Biochemist: The target is a glyoxalase from Veronia pacifica, possibly only one domain of it, and the binder is an 86-residue minibinder.
Target sequence: MSKLFKVLSYEHVGIRVSDRSEALRFYAGLGMNIETELPEHDAAELINDYSVTLNLIFNAEPNPSRTFNVLQDSQVKLPGITHVAFVVDSMNHFVMFCHESSITITEGPMKIGPNRIACFIRDPDGNVLEFNEYIEPIVSI
Starting binder sequence: SEEEEIIELAKKLLKLAEEGDEEIFDLTDENKEKKSGDNAEKYQALISLSVALFLAKDDEEKKEVKKEIVKRGGDYKDEIKELVDF

Co-folded model of the target and the binder:
């Protein structure tokens, strides 16, 4: 007998943040705005014009330490969620936006395989975000 | 000197970016550790904006990236402007 459920789509990632106003400004700069407030969970559901979703949870301790990230902050390769990745229409414009907004690019832009350029930043709490542009393969023959 | 090092890196990155040469990614990877120290912001800007220049789709995008490269040059702004204007 087979299971009668299906995973239909990706819903969201949840990100715990410390300062609500600062986090909302940061993610609004990326085009992510509140769709739904969840005050009973100290959270908000964000969405952009392309139905990309993200949930912020506002209950991190108020102390300002950057979050520890298992991908970038450890010499030991620990298990865990390393980052969230998004697709952008233009890495050129994304890089320009980062500089204009004083957002530090922590890795890249770098080529991943024949058709992808990746770039990494951190949110105000140190959560790691990856941004990718898919390009036509560059072939030298 | 460090001025000479920054200017020499800028020459190499800008040439590769203008030519559309994928070797730019090897060069940026070789220099990624320069993000620490007194000139970290200048190196970060030079590296990331050179890749943005490589990815630019037309002359207008190239022009805007070049303006930002110059703006982020700090103490070496005038030297970088000469490289970009050529």
């Amino acid at each position: 007998m087979s299971k009668l459920f299906k995973v239909l789509s990706y819903e969201h990632v949840g990100i715990r943040v410390s300062d609500r106003s600062e986090a909302l400004r940061f993610y609004a700069g990326l085009g992510m705005n509140i769709e739904t407030e969840l005050p009973e969970h100290d959270a908000a559901e964000l969405i952009n014009d392309y139905s990309v979703t993200l949930n912020l949870i506002f209950n991190a301790e108020p102390n300002p330490s950057r979050t520890f990230n298992v991908l970038q902050d450890s010499q030991v390769k620990l298990p865990g969620i390393t980052h969230v990745a998004f697709v952008v229409d233009s890495m050129n414009h994304f890089v320009m936006f980062c500089h204009e907004s004083s957002i530090t690019i922590t890795e890249g832009p770098m080529k991943i395989g024949p058709n992808r350029i990746a770039c990494f930043i951190r949110d105000p709490d140190g959560n790691v975000l990856e941004f990718n542009e898919y390009i036509e393969p560059i072939v030298s023959i | 000197s460090e001025e000479e090092e920054i200017i020499e890196l800028a020459k190499k990155l800008l040439k590769l970016a203008e030519e559309g040469d994928e070797e730019i990614f090897d060069l940026t990877d070789e220099n990624k550790e320069k993000k620490s120290g007194d000139n970290a912001e200048k190196y970060q800007a030079l590296i990331s904006l050179s890749v943005a220049l490589f990815l630019a789709k037309d002359d207008e995008e190239k022009k805007e990236v070049k303006k930002e490269i110059v703006k982020r040059g700090g103490d070496y702004k005038d030297e970088i402007k000469e490289l970009v204007d050529f």

Structural biologist: Every structure and outcome we discuss is computed by a prediction model, and no experiment has checked any of them.

Biochemist: Round one is V65E, on the binder's fourth helix. Up, down, or flat: how does it affect binding?

Structural biologist: Down, by prediction, so the starting design stays the incumbent. Val65 rests on the target's Met96, while Glu65 has no lasting contact with the target. The binder also shifts: its Tyr76 picks up Asn92 and Met96, but Ala52 and Glu61 lose hydrogen bonds to Asn92 and His93. A likely reason is that a charged side chain is a poor partner for greasy Met96.

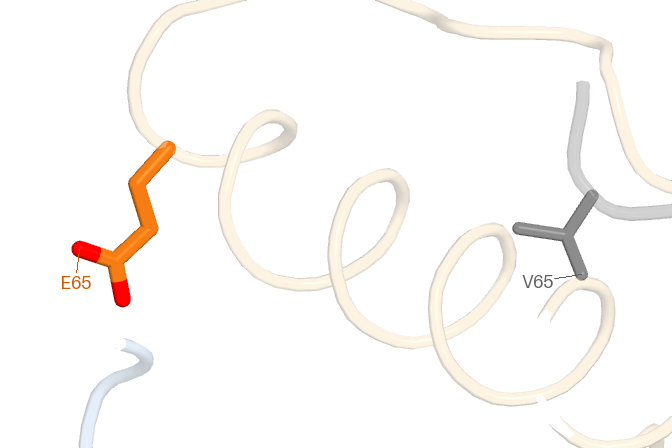
V65E, with the old binder laid onto the new pose: the old side chain is gray and the new one orange, target residues in close-ups are blue, and none is near enough to be drawn here. Here and below, any dashes link polar atoms that lie close in one sampled model; the text goes by what most predictions agree on, which may be fewer bonds.

Biochemist: Next, A52H, on the third helix. Tighter, looser, or same binding?

Structural biologist: Much looser, as predicted, and the incumbent stands. Ala52 sits against the target's Val95, and its own backbone hydrogen-bonds to Asn92. With His52 the model can't settle on a binding pose, so any contacts it draws mean little. My inference is that the larger, more polar ring doesn't suit a spot that alanine fills neatly.

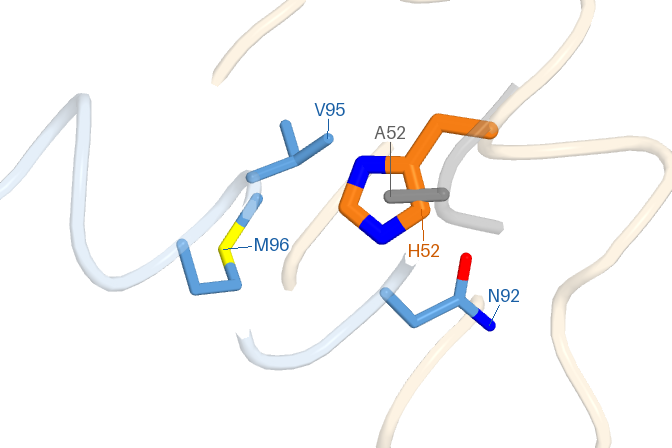
A52H, with target residues Asn92, Val95 and Met96.

Biochemist: What's L49Q, also on helix three, likely to do to binding?

Structural biologist: Diminish it, and by a wide margin in the predictions. The incumbent is unchanged. Leu49 lies against the target's His99, and with Gln49 the predicted pose is no longer trustworthy. Glutamine is similar in size but polar, so the loss of a greasy surface is the probable cause.

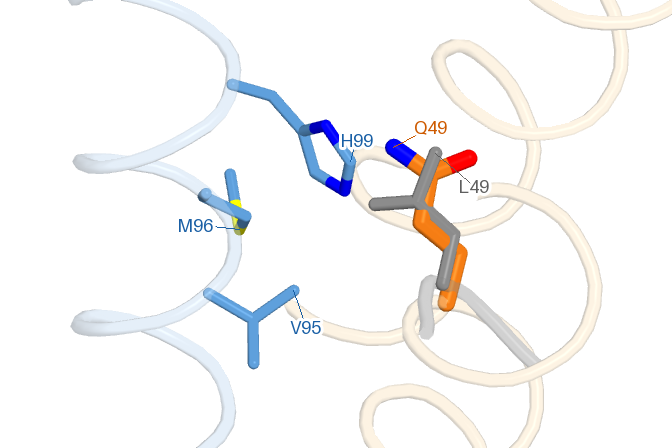
L49Q, with target residues Val95, Met96 and His99.

Biochemist: E68F, on helix four: up, down, or flat?

Structural biologist: Up, the model predicts, and E68F becomes the incumbent. Glu68 already touches the target's Met96 and His99. Phe68 covers both and reaches Glu100 too. An aromatic ring probably suits the methionine and histidine better than a carboxylate does. Elsewhere, the binder's Lys35 gains a hydrogen bond to the backbone of Gly108, and Glu61 trades His93 for Asn92.

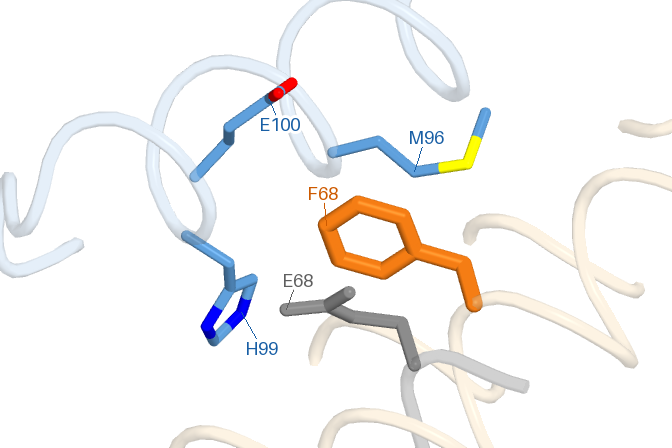
E68F, with target residues Met96, His99 and Glu100.

Biochemist: Now Q44S + F68E, which puts glutamate back at 68. Tighter, looser, or same?

Structural biologist: Much looser, by prediction, so Phe68 stays in the incumbent. Glu68 keeps Met96 but gives up His99 and Glu100, and Ser44 all but loses the target's Ile105, which Gln44 had covered. The binder's Glu64 also lets go of His93 and Met96. Losing the ring at 68 fits the previous round, but the pair can't tell us how much the shorter Ser44 adds.

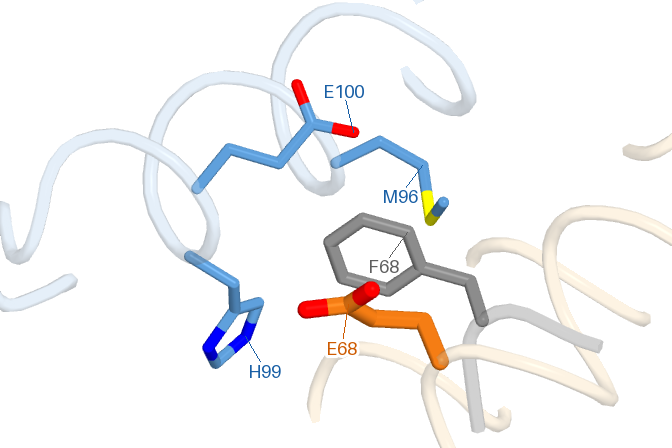
F68E, from the Q44S + F68E pair, with target residues Met96, His99 and Glu100.

Biochemist: A45V + S48G, both on helix three. What's that likely to do to binding?

Structural biologist: Diminish it, according to the model, and the incumbent holds. Val45 gains contact with the target's His99, which Ala45 only grazes. Gly48 has no side chain to keep Ser48's hydrogen bond to His99, and little of its contact with Pro109 remains. That lost bond is the likelier culprit, though this pair alone can't prove it.

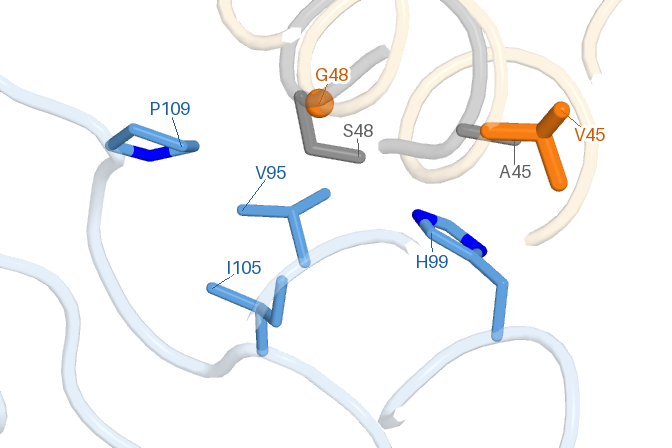
A45V + S48G, with target residues Val95, His99, Ile105 and Pro109.

Biochemist: F25I, on helix two: up, down, or flat?

Structural biologist: Down, and steeply, in the predictions. The incumbent keeps Phe25, which spreads over the target's Met110, Lys111 and Ile117. With Ile25 the model loses confidence in the pose altogether. Isoleucine is still greasy, so the missing size and aromatic ring are the plausible reasons.

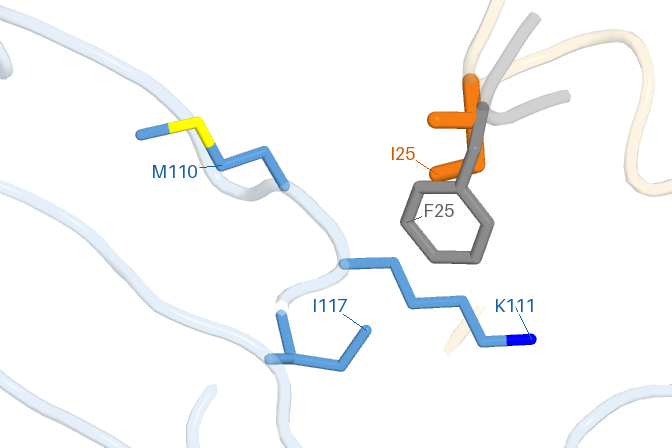
F25I, with target residues Met110, Lys111 and Ile117.

Biochemist: V51I, on helix three. Tighter, looser, or same?

Structural biologist: About the same, as modelled, so the incumbent isn't replaced. Val51 and Ile51 both rest on the target's Pro109. One greasy branched side chain stands in for another, and the extra carbon seems to earn nothing.

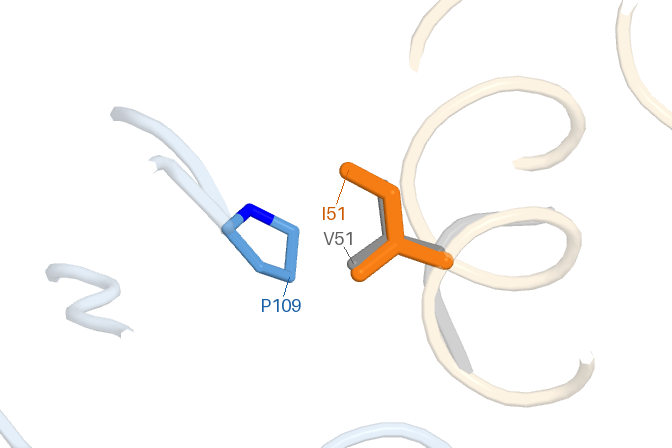
V51I, with target residue Pro109.

Biochemist: What's V51L + R72M likely to do? Residue 72 is on helix four.

Structural biologist: Diminish binding, the model says, leaving the incumbent in place. Leu51 still covers Pro109. Arg72 hydrogen-bonds to the backbone of the target's His99 and lies against that residue, whereas Met72 can't make the bond and hardly meets it. Farther off, the binder's Glu22 loses its salt bridge with Lys111. The missing arginine bond is a reasonable suspect, but the two edits weren't separated.

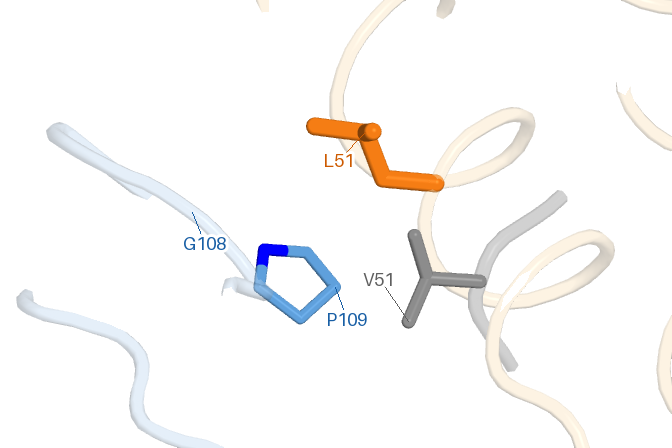
V51L, from the V51L + R72M pair, with target residues Gly108 and Pro109.

Biochemist: Q44N + S48D, on helix three: up, down, or flat?

Structural biologist: Up, by prediction, and the pair joins Phe68 in the incumbent. Asp48 keeps the hydrogen bond to the target's His99 and adds contact with His99 and Ile105 while holding Pro109. Asn44 has a looser grip on Ile105 than Gln44 had. The contacts therefore favor Asp48 as the source of the gain, perhaps because its negative charge suits a histidine, but neither edit was tried alone.

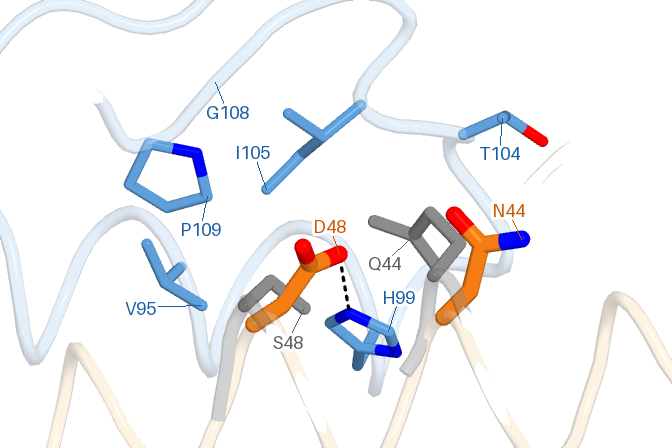
Q44N + S48D, with target residues Val95, His99, Thr104, Ile105, Gly108 and Pro109.

Biochemist: Back to 49 with L49K. Tighter, looser, or same?

Structural biologist: Far looser, in the model's view, and the incumbent keeps Leu49, which now touches the target's Met96 as well as His99. Lys49 leaves no dependable pose. As with glutamine earlier, a polar side chain, this time a charged one, probably fits poorly here.

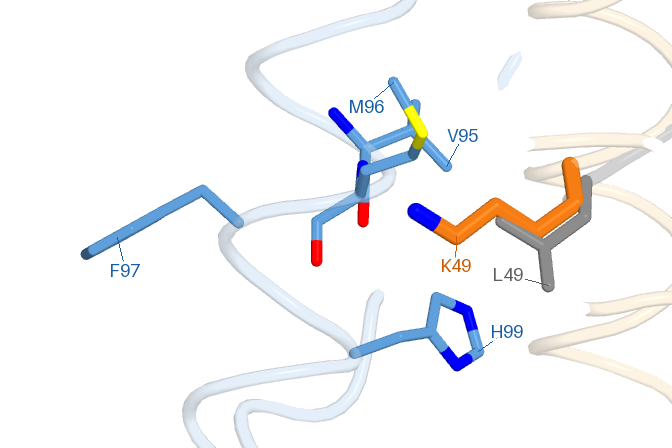
L49K, laid onto the earlier design's pose, with target residues Val95, Met96, Phe97 and His99.

Biochemist: And L49M, which stays greasy?

Structural biologist: Likely to diminish binding too, though the predicted drop is smaller than for lysine. The incumbent stays. Met49 touches the same two target residues, Met96 and His99, so the contacts don't explain the loss.

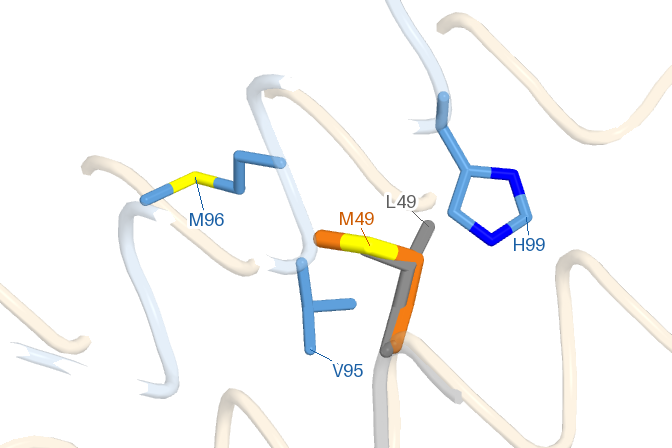
L49M, with target residues Val95, Met96 and His99.

Biochemist: E22D + R72L, on helices two and four: up, down, or flat?

Structural biologist: Down, by a large predicted margin, so the incumbent stands. Asp22 keeps both the salt bridge with the target's Lys111 and the contact with Ile138. Leu72 loses Arg72's hydrogen bond to the backbone of His99 and finds no steady partner. The binder's Lys71 also drops a salt bridge with Glu100. Suspicion falls on 72, without proof.

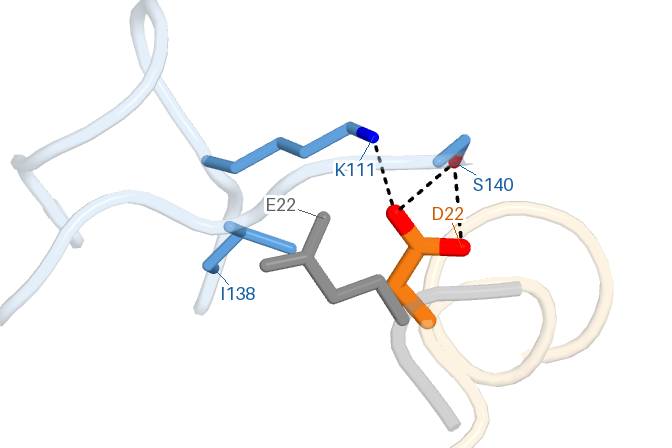
E22D, from the E22D + R72L pair, with target residues Lys111, Ile138 and Ser140.

Biochemist: E64A + R72L, both on helix four. Tighter, looser, or same?

Structural biologist: Much looser, as predicted, and nothing carries forward. Glu64 hydrogen-bonds to the target's His93 and rests on Met96. Ala64 is too short for the bond and only grazes Met96. Leu72 again loses the bond to His99's backbone. Both changes remove polar contacts, so the blame can't be divided.

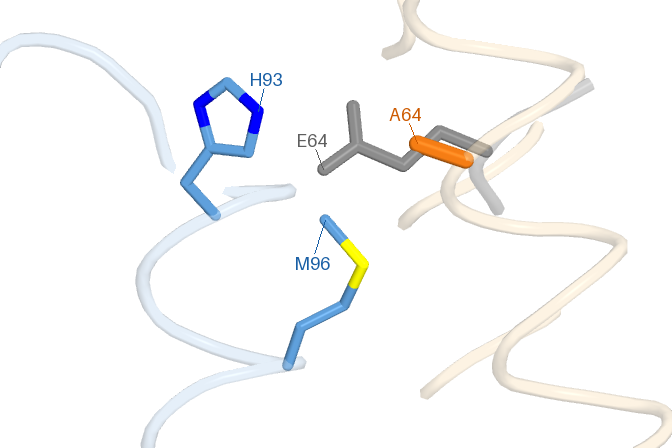
E64A, from the E64A + R72L pair, with target residues His93 and Met96.

Biochemist: What's A52E likely to do to binding?

Structural biologist: Diminish it severely, the model predicts, so Ala52 remains in the incumbent. Oddly, Glu52 touches more of the target: Met91 and Pro109 as well as Asn92 and Val95, plus a hydrogen bond to Asn92's backbone. But the binder's Leu49 loses Met96 and His99. A long, charged side chain probably crowds this spot, as the bulky histidine may have.

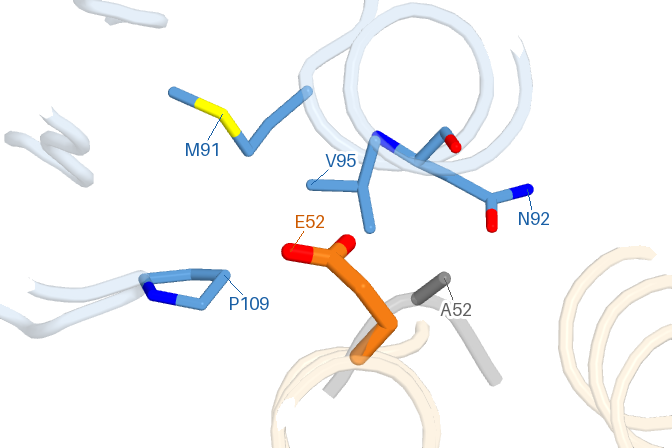
A52E, with target residues Met91, Asn92, Val95 and Pro109.

Biochemist: A45V, this time alone: up, down, or flat?

Structural biologist: Up, by prediction, and it becomes the incumbent. Val45 only grazes the target's His99, much as Ala45 does. The binder's Lys35 gains a hydrogen bond to the backbone of Ile105, but why that would follow from the edit isn't clear. The result does make Gly48 the likelier problem in the earlier pair, though the surrounding design has changed since then.

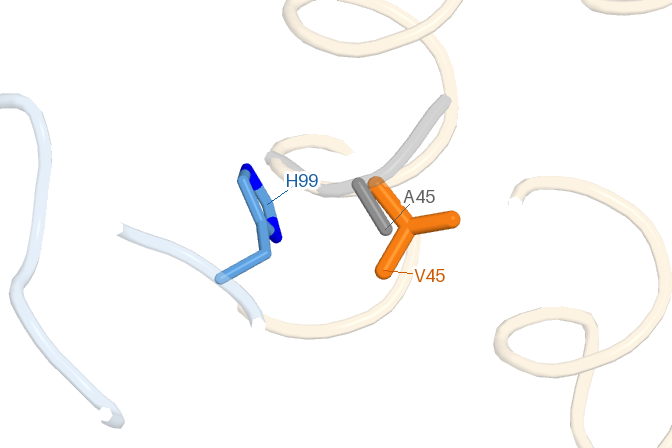
A45V, with target residue His99.

Biochemist: Which design is best overall, and how does it compare with the start?

Structural biologist: The last incumbent, carrying Q44N, A45V, S48D and E68F. It is predicted to bind far better than the start, with a confidently modelled interface.
Final binder sequence: SEEEEIIELAKKLLKLAEEGDEEIFDLTDENKEKKSGDNAEKYNVLIDLSVALFLAKDDEEKKEVKKFIVKRGGDYKDEIKELVDF

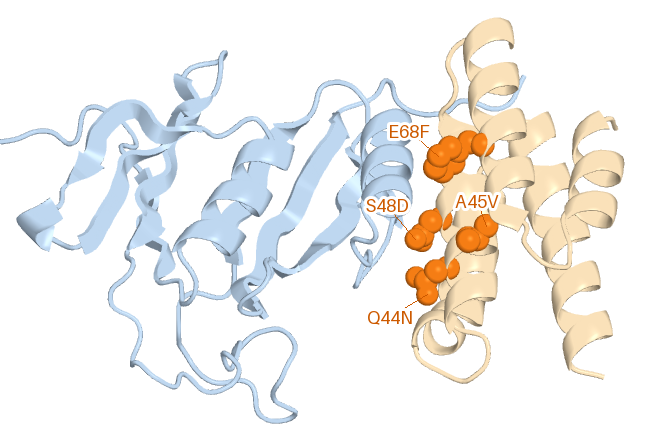
The whole final complex, with the target pale blue, the binder pale orange, and the side chains that differ from the start shown as orange spheres.

Biochemist: So what does this target want from a binder?

Structural biologist: The predictions favor a greasy core with polar contacts around it. Position 25 wants a large aromatic against Met110, Lys111 and Ile117. Position 49 wants leucine specifically, since glutamine, lysine and even methionine all lose. Position 65 should stay greasy against Met96, and 68 favors phenylalanine over glutamate. Position 51 accepts valine or isoleucine against Pro109. Position 52 should stay small, because histidine and glutamate both fail badly there, the latter despite extra contacts.

Among the polar positions, aspartate at 48 looks well matched to His99, though it arrived together with Asn44. Keep Arg72 for its bond to His99's backbone: every pair that replaced it lost, but it was never tested alone. Glu64, facing His93, deserves the same caution. Avoid putting charge or bulk into the greasy core, and don't judge an edit by how much it touches.